Side-chain changes in a minibinder against a Providencia stuartii fimbrial protein

Target fimbrial protein, possibly a single domain: MYYLTIPFGIGSYYDLGVTPTKSLYRFTRTSGILITFELKDCDTSLGTTVKASFSGSTNNEGLLRFAPGSEAKGAGIGLEYLDGRPISIDGKSNYSVQLVDGDMLIRLKAYVQGEREALANKSLVAGDFNAIMTYALSYE

Starting binder, 88 residues: KRKYRLLKQEIQLELSNKGGKLTLKVKLKIEYEDKNGEKRTLELESEFSVSINEDDDEEEYQKAFEEMMQFINDVMDAGIKAIDELMQ

Predicted starting complex, target first:
Amino acid sequence: MYYLTIPFGIGSYYDLGVTPTKSLYRFTRTSGILITFELKDCDTSLGTTVKASFSGSTNNEGLLRFAPGSEAKGAGIGLEYLDGRPISIDGKSNYSVQLVDGDMLIRLKAYVQGEREALANKSLVAGDFNAIMTYALSYE
Amino acid sequence: KRKYRLLKQEIQLELSNKGGKLTLKVKLKIEYEDKNGEKRTLELESEFSVSINEDDDEEEYQKAFEEMMQFINDVMDAGIKAIDELMQ
Repeated sequence: MYYLTIPFGIGSYYDLGVTPTKSLYRFTRTSGILITFELKDCDTSLGTTVKASFSGSTNNEGLLRFAPGSEAKGAGIGLEYLDGRPISIDGKSNYSVQLVDGDMLIRLKAYVQGEREALANKSLVAGDFNAIMTYALSYE
Repeated sequence: KRKYRLLKQEIQLELSNKGGKLTLKVKLKIEYEDKNGEKRTLELESEFSVSINEDDDEEEYQKAFEEMMQFINDVMDAGIKAIDELMQ
């Protein structure tokens, strides 16, 4: 059976307080945090790849927006591979994952990036935030 | 021998900079072959929430993570069981 378990936990927290605001003005984005997905009991006889896609409410720079009710403003969330290649949150881009038999890990980075206009106008608002992203795996 | 396959798994995740309610929404799309040999699709959707506090230690985070993993497995097992009953 092709059943994959995807862990998502400790890496879901970002601090966008006073210190991160200064960092966004200086460096545009945070270095990011590790997000790890575990695929369990993979069976390559059923297929050798799975396609991942990411979607959510994004701004015109492709950053995941903070959900309504968030205090923080002027920034969004980006995704990338560990080597810095970008991952689009557009629900249309597919990212192939090569499977191995048994258990394996997929590692990505999530980062906070200031929106260009908010950085230029120095209009970042610090505070609490949450954001919602959909992660889809297609098995074929 | 296998009479079903998972076509798609969709997981909605919440990203946050503080503790609170972490909600996991799981959608599964499973293709199976009925007793007449025709291909059919079962779609499942379920939602699970776990509380995470900003002062939780690593052990409490690991427990919440394991609960989310078990939930995903339980949804899949329920789907397979339902398919097995439909094929009788």

The binder's first strand pairs with the target segment from Phe129 to Tyr139 through backbone hydrogen bonds, while its helix rests against the target's N-terminal region. All structures and binding effects described here are computed, and none has been measured.

Following I11G and S16T, the first mutant is predicted to bind much more tightly than the starting design. Gly11 gives up isoleucine's contact with target Ile6 but keeps the backbone hydrogen bond to Tyr135. Thr16 still bonds to the backbone of target Phe129, without serine's packing against Asn130. Removing bulk may let the strand settle better, although neither edit is tested alone. This mutant becomes the running best.

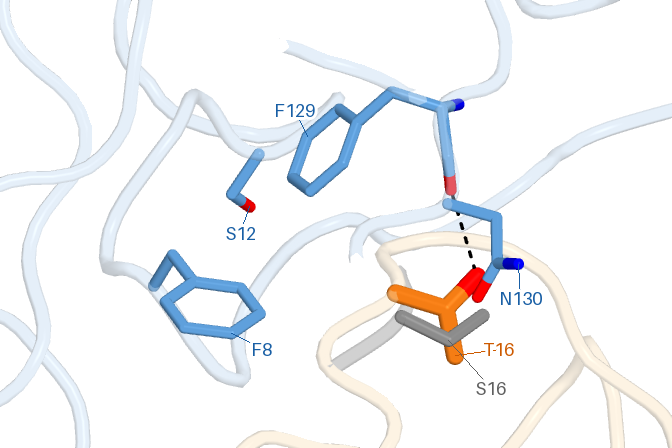
S16T near target Phe129 and Asn130, with the old side chain gray, the new one orange and target residues blue. Each close-up shows one of several predicted models, with close polar atoms joined by dashes; only those that persist from model to model count as bonds in the text.

The Y4Q, Q9I and L13G mutant, modelled with the target, is seemingly a far weaker binder. It cannot be placed reliably, so its contacts are unknown. The edits remove Gln9's side chain, which hydrogen-bonded to target Tyr135, and Leu13's, which lay against Ile35; either loss could matter more than Tyr4's faint contact with Leu46.

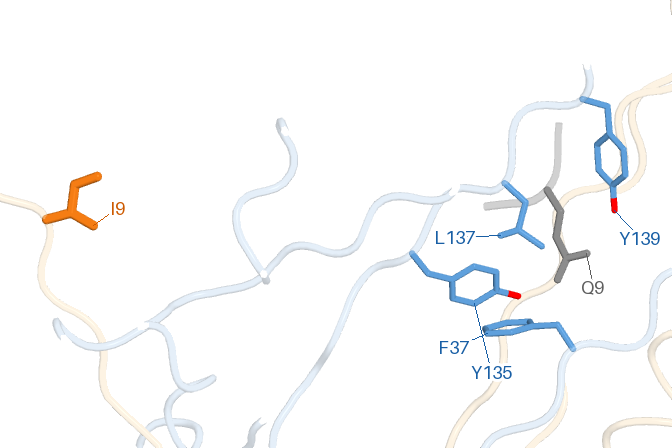
Q9I laid onto the earlier pose, near target Tyr135, Leu137 and Tyr139.

According to the prediction, Q9E, G11I and E54A make the binder much worse at holding the target. Glu9 bonds to target Tyr139 instead of Tyr135, and position 54 has no lasting contact before or after. Ile11 presses against Tyr135, and the binder moves, losing several contacts gained in the first mutant. Bulk at position 11 is a plausible cause.

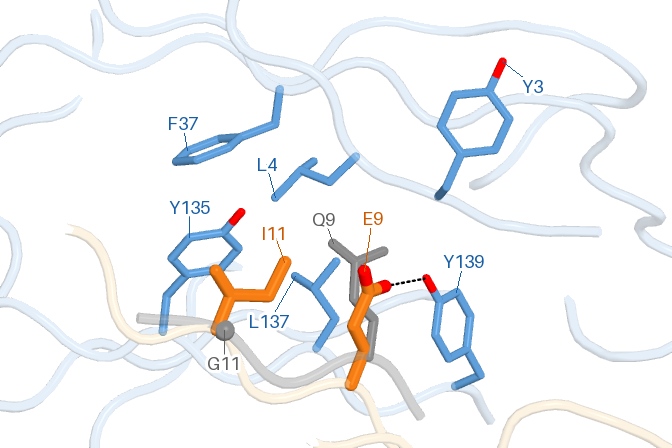
Q9E and G11I near target Tyr135, Leu137 and Tyr139.

For the R5P and L15M mutant, the computed strength of binding shrinks. Pro5 loses arginine's hydrogen bond to the backbone of target Leu46. Met15 touches target Phe129 where leucine reached Phe8 and Ile77, suggesting that the flexible chain fits this hydrophobic patch less well.

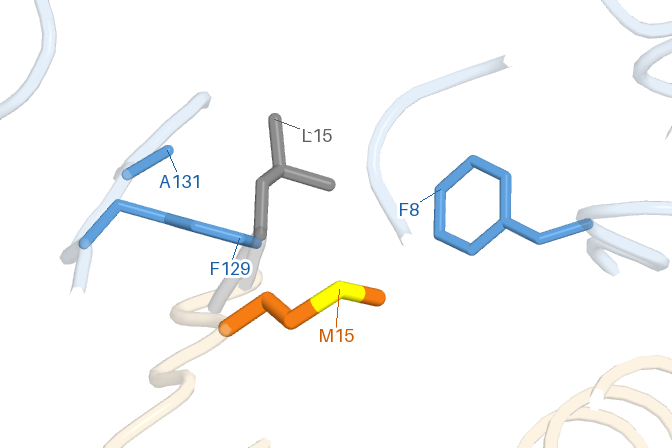
L15M near target Phe8 and Phe129, with the old binder laid onto the new pose.

In this binder, Q12I, L15K and N17Y reduce predicted binding. Ile12 only grazes target Ile132, and Lys15 brings a charge beside Phe8 and Phe129, which is probably unfavorable. Tyr17 reaches target Tyr13 but gives up asparagine's side-chain bonds to the backbone of Gly127 and Phe129.

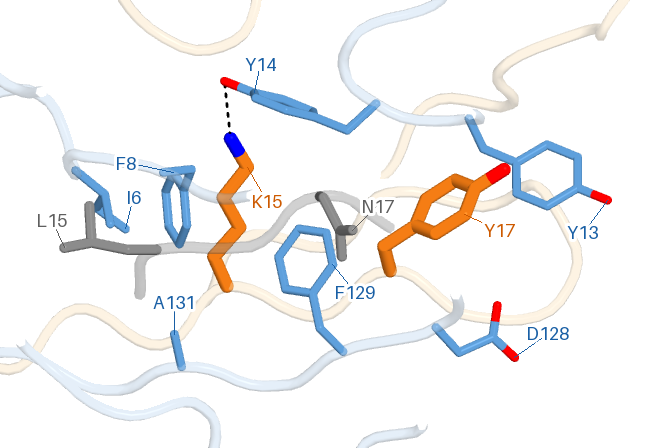
L15K and N17Y near target Phe8, Tyr13 and Phe129.

Following Q9E, D56P and K81D, the binder is expected to hold the target far less tightly. Glu9 keeps glutamine's hydrogen bonds, and neither Pro56 nor Asp81 has a lasting target contact. The binder's helix nevertheless loses contact with target Ile33 and Leu34. Proline might constrain the preceding loop, but the edited residues' contacts do not explain the result.

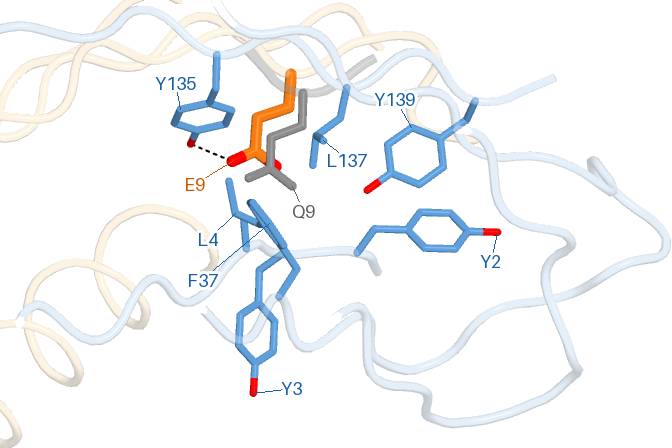
Q9E near target Tyr135, Leu137 and Tyr139.

The L13I, L15I and V26R mutant appears a much weaker binder in the model. Both isoleucines keep their backbone pairing, but Ile13 exchanges target Ile35 for Phe8, Met133 and Tyr135, while Ile15 loses Phe8. Arg26, like valine, only brushes target Tyr135. The branching of isoleucine near the backbone may fit poorly, or the new charge may be costly.

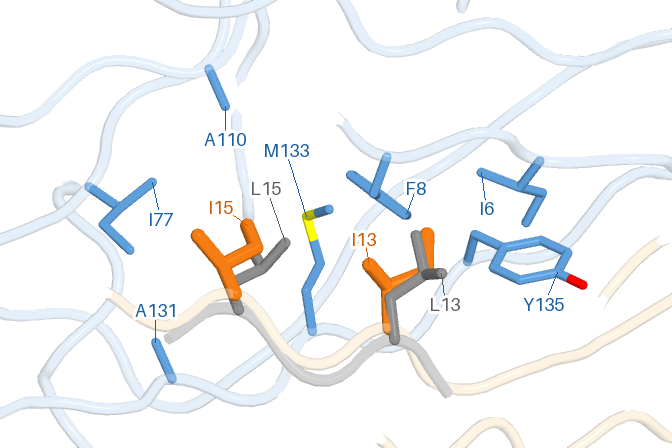
L13I and L15I near target Phe8, Ile77, Met133 and Tyr135.

The prediction has R2S and N17K leaving the binder far worse at holding the target. Ser2 loses the contact with target Asp41. Lys17 forms a salt bridge with Asp128 but loses every hydrogen bond asparagine made, including the backbone pairing with Phe129. The new charge pair apparently cannot offset these losses.

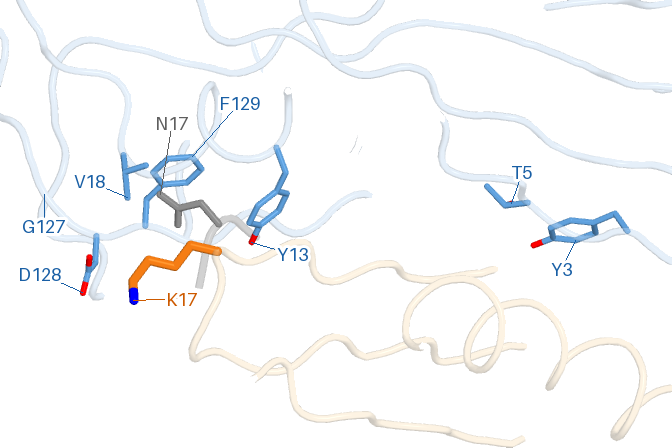
N17K near target Gly127, Asp128 and Phe129.

For the Q9E, N17V and K81D mutant, predicted binding strength grows. Val17 gives up asparagine's side-chain bonds but stays paired with target Phe129 and lies against it, as suits a hydrophobic residue that favors strands. Glu9 bonds to target Tyr139 instead of Tyr135, and Asp81 stays off the interface. Q9E and K81D fared badly alongside D56P, so the result seems to depend on adding valine, omitting proline, or both. All three edits enter the running best.

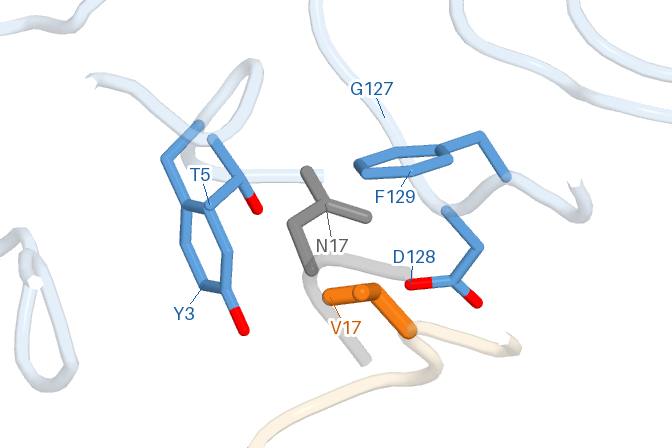
N17V near target Gly127, Asp128 and Phe129.

Together, E54P, N73H and D77N sharply reduce modelled binding. In the running best, binder Asn73 bonds to the backbone of target Thr36 and Glu38, and binder Asp77 forms a salt bridge with Lys40. His73 instead meets target Tyr3, neutral Asn77 loses the bridge, and Pro54 drops faint contacts with Ser12 and Asp15. The helix probably depends on those polar anchors.

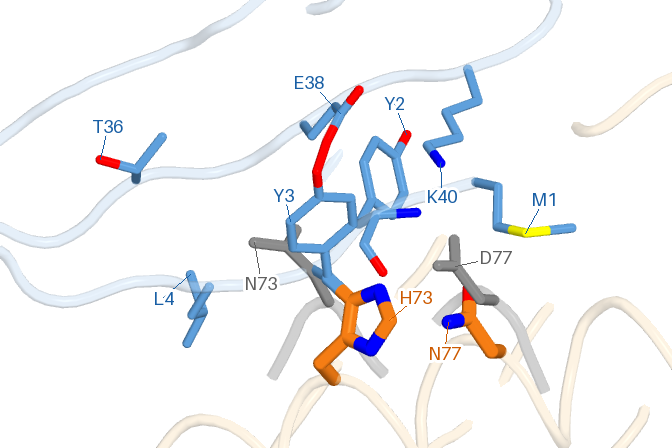
N73H and D77N near target Tyr3, Thr36, Glu38 and Lys40.

With R5F, L15H, K18S and F65Y, the binder is predicted to bind much less tightly. No dependable arrangement of the complex emerges. Leu15 previously touched target Phe129 and Lys18 touched Asp128, while Arg5 and Phe65 made only light contacts. Polar histidine may suit the hydrophobic surroundings of position 15 poorly, but blame cannot be assigned.

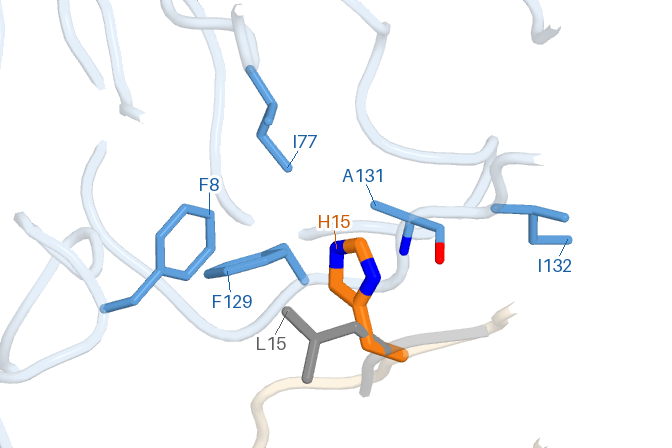
L15H laid onto the earlier pose, near target Phe8, Ile77 and Phe129.

Modelled in complex, the I52L, M69F, M76K and A82K mutant is seemingly a stronger binder. Leu52 gains a contact with target Tyr13, and Phe69 takes over methionine's place against Ile33 and Ile35. Lys76 trades packing against target Phe37 and Tyr135 for hydrogen bonds to Tyr139 and the Glu38 backbone, while Lys82 makes no steady contact. Added packing and polar anchoring may both contribute, and all four edits join the running best.

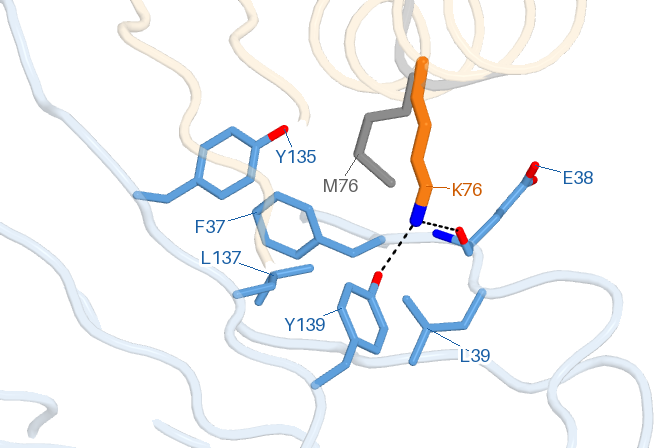
M76K near target Phe37, Glu38, Tyr135 and Tyr139.

According to the prediction, E9P and Y61D make the binder worse at holding the target. Pro9 retains a backbone bond with target Leu137 but loses the side-chain bond to Tyr139, and binder Leu7 unpairs from that tyrosine, consistent with proline disturbing the strand. Asp61 hydrogen-bonds to target Tyr14 but lacks the ring that lay against it and Ile6.

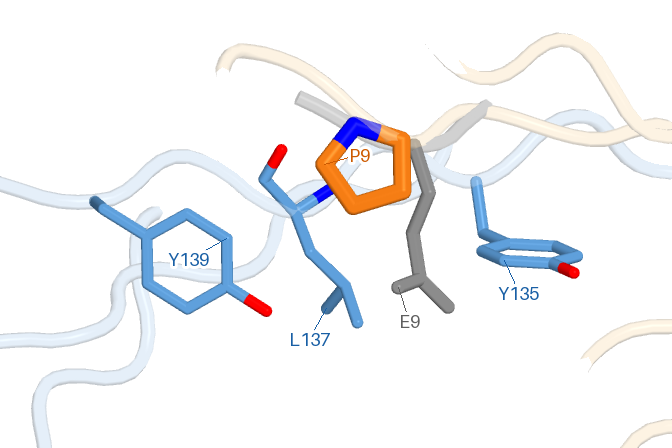
E9P near target Tyr135, Leu137 and Tyr139.

For the E9K and E66D mutant, computed binding strength falls steeply. Lys9 keeps the hydrogen bonds to target Leu137 and Tyr139 but no longer packs against Tyr135 or Leu137. Asp66 loses slight contacts with target Ile33 and Leu34, and binder Tyr61 and Gln70 lose their partners. The charge reversal may be unfavorable, since binder Lys76 also bonds to Tyr139.

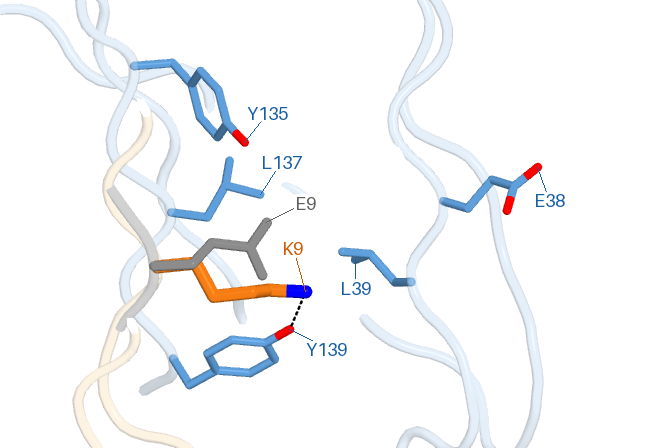
E9K near target Glu38, Tyr135 and Tyr139.

In this binder, G11I, D55Y and E66V greatly reduce predicted binding. Tyr55 and Val66 have no lasting target contacts. Ile11 again presses against target Tyr135, while binder Glu9 and Leu13 lose their packing with that residue. This suggests that a side chain here crowds its neighbors away, although the accompanying edits leave room for doubt.

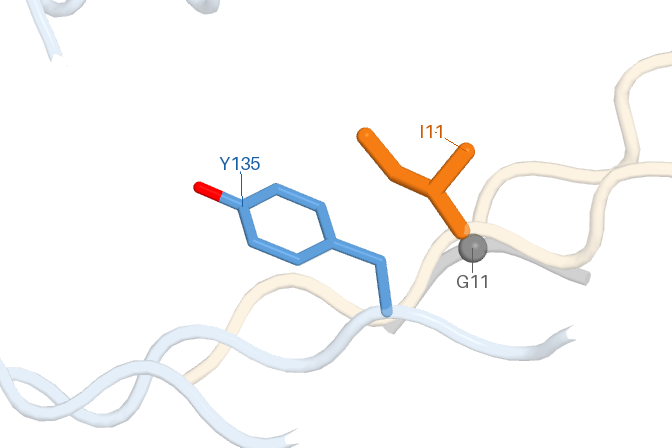
G11I beside target Tyr135.

Following L7S and I72F, the binder is expected to bind less tightly. Ser7 keeps the backbone bond with target Tyr139, and Phe72 touches Phe37 and Tyr135 just as isoleucine did. The binder moves, however, and its Tyr61 leaves target Ile6 and Tyr14. The larger ring may displace the helix, but the local contacts do not settle this.

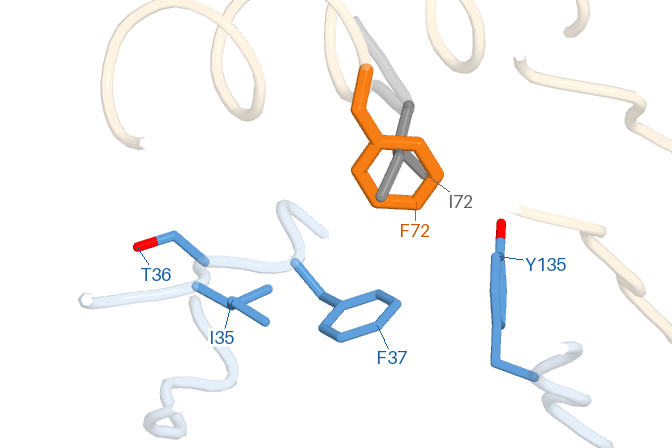
I72F near target Ile35, Phe37 and Tyr135.

The E9Q and D55N mutant is, in the model, seemingly no different as a binder. Gln9 bonds to target Tyr135 instead of Tyr139 and preserves glutamate's packing, while position 55 remains out of contact. A negative charge at position 9 therefore seems dispensable. The running best is retained.

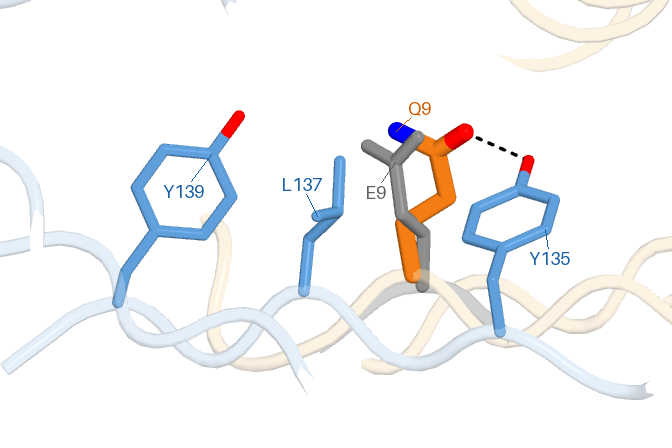
E9Q near target Tyr135, Leu137 and Tyr139.

The best design overall carries Q9E, I11G, S16T, N17V, I52L, M69F, M76K, K81D and A82K. It has a confidently modelled interface and is predicted to bind far better than the starting design.

Final binder: KRKYRLLKEEGQLELTVKGGKLTLKVKLKIEYEDKNGEKRTLELESEFSVSLNEDDDEEEYQKAFEEMFQFINDVKDAGIDKIDELMQ

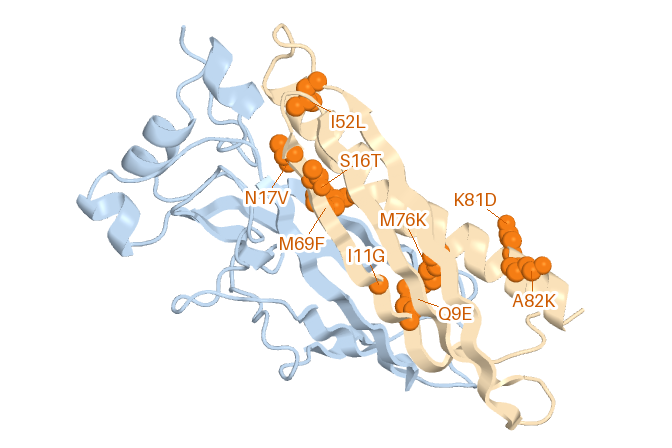
The whole final complex, with the target pale blue, the binder pale orange and side chains that differ from the start as orange spheres.

The predictions favor a binder whose strand pairs without interruption, through positions 7, 9, 11, 13, 15 and 17, with the target from Tyr139 back to Phe129. Along that strand they favor glutamate or glutamine at 9, beside the two target tyrosines, and glycine at 11, opposite Tyr135. Leucines at 13 and 15 and valine at 17 suit the hydrophobic surface of target Tyr135, Phe8 and Phe129, and threonine at 16 bonds to Asn130.

Beyond the strand, the favored design sets binder Leu52 and Tyr61 against target Tyr13 and Tyr14, and binder Phe65, Phe69 and Ile72 against the hydrophobic patch of Ile33, Ile35 and Phe37. Binder Asn73, Lys76 and Asp77 supply polar anchors to the target backbone around Glu38 and to Tyr139 and Lys40. The predictions argue against bulk at 11, proline in the pairing strand, lysine at 9 or 17, polar residues at 15 and removal of the helix's anchors. Because every mutant combines several edits, these preferences remain inferences about individual positions.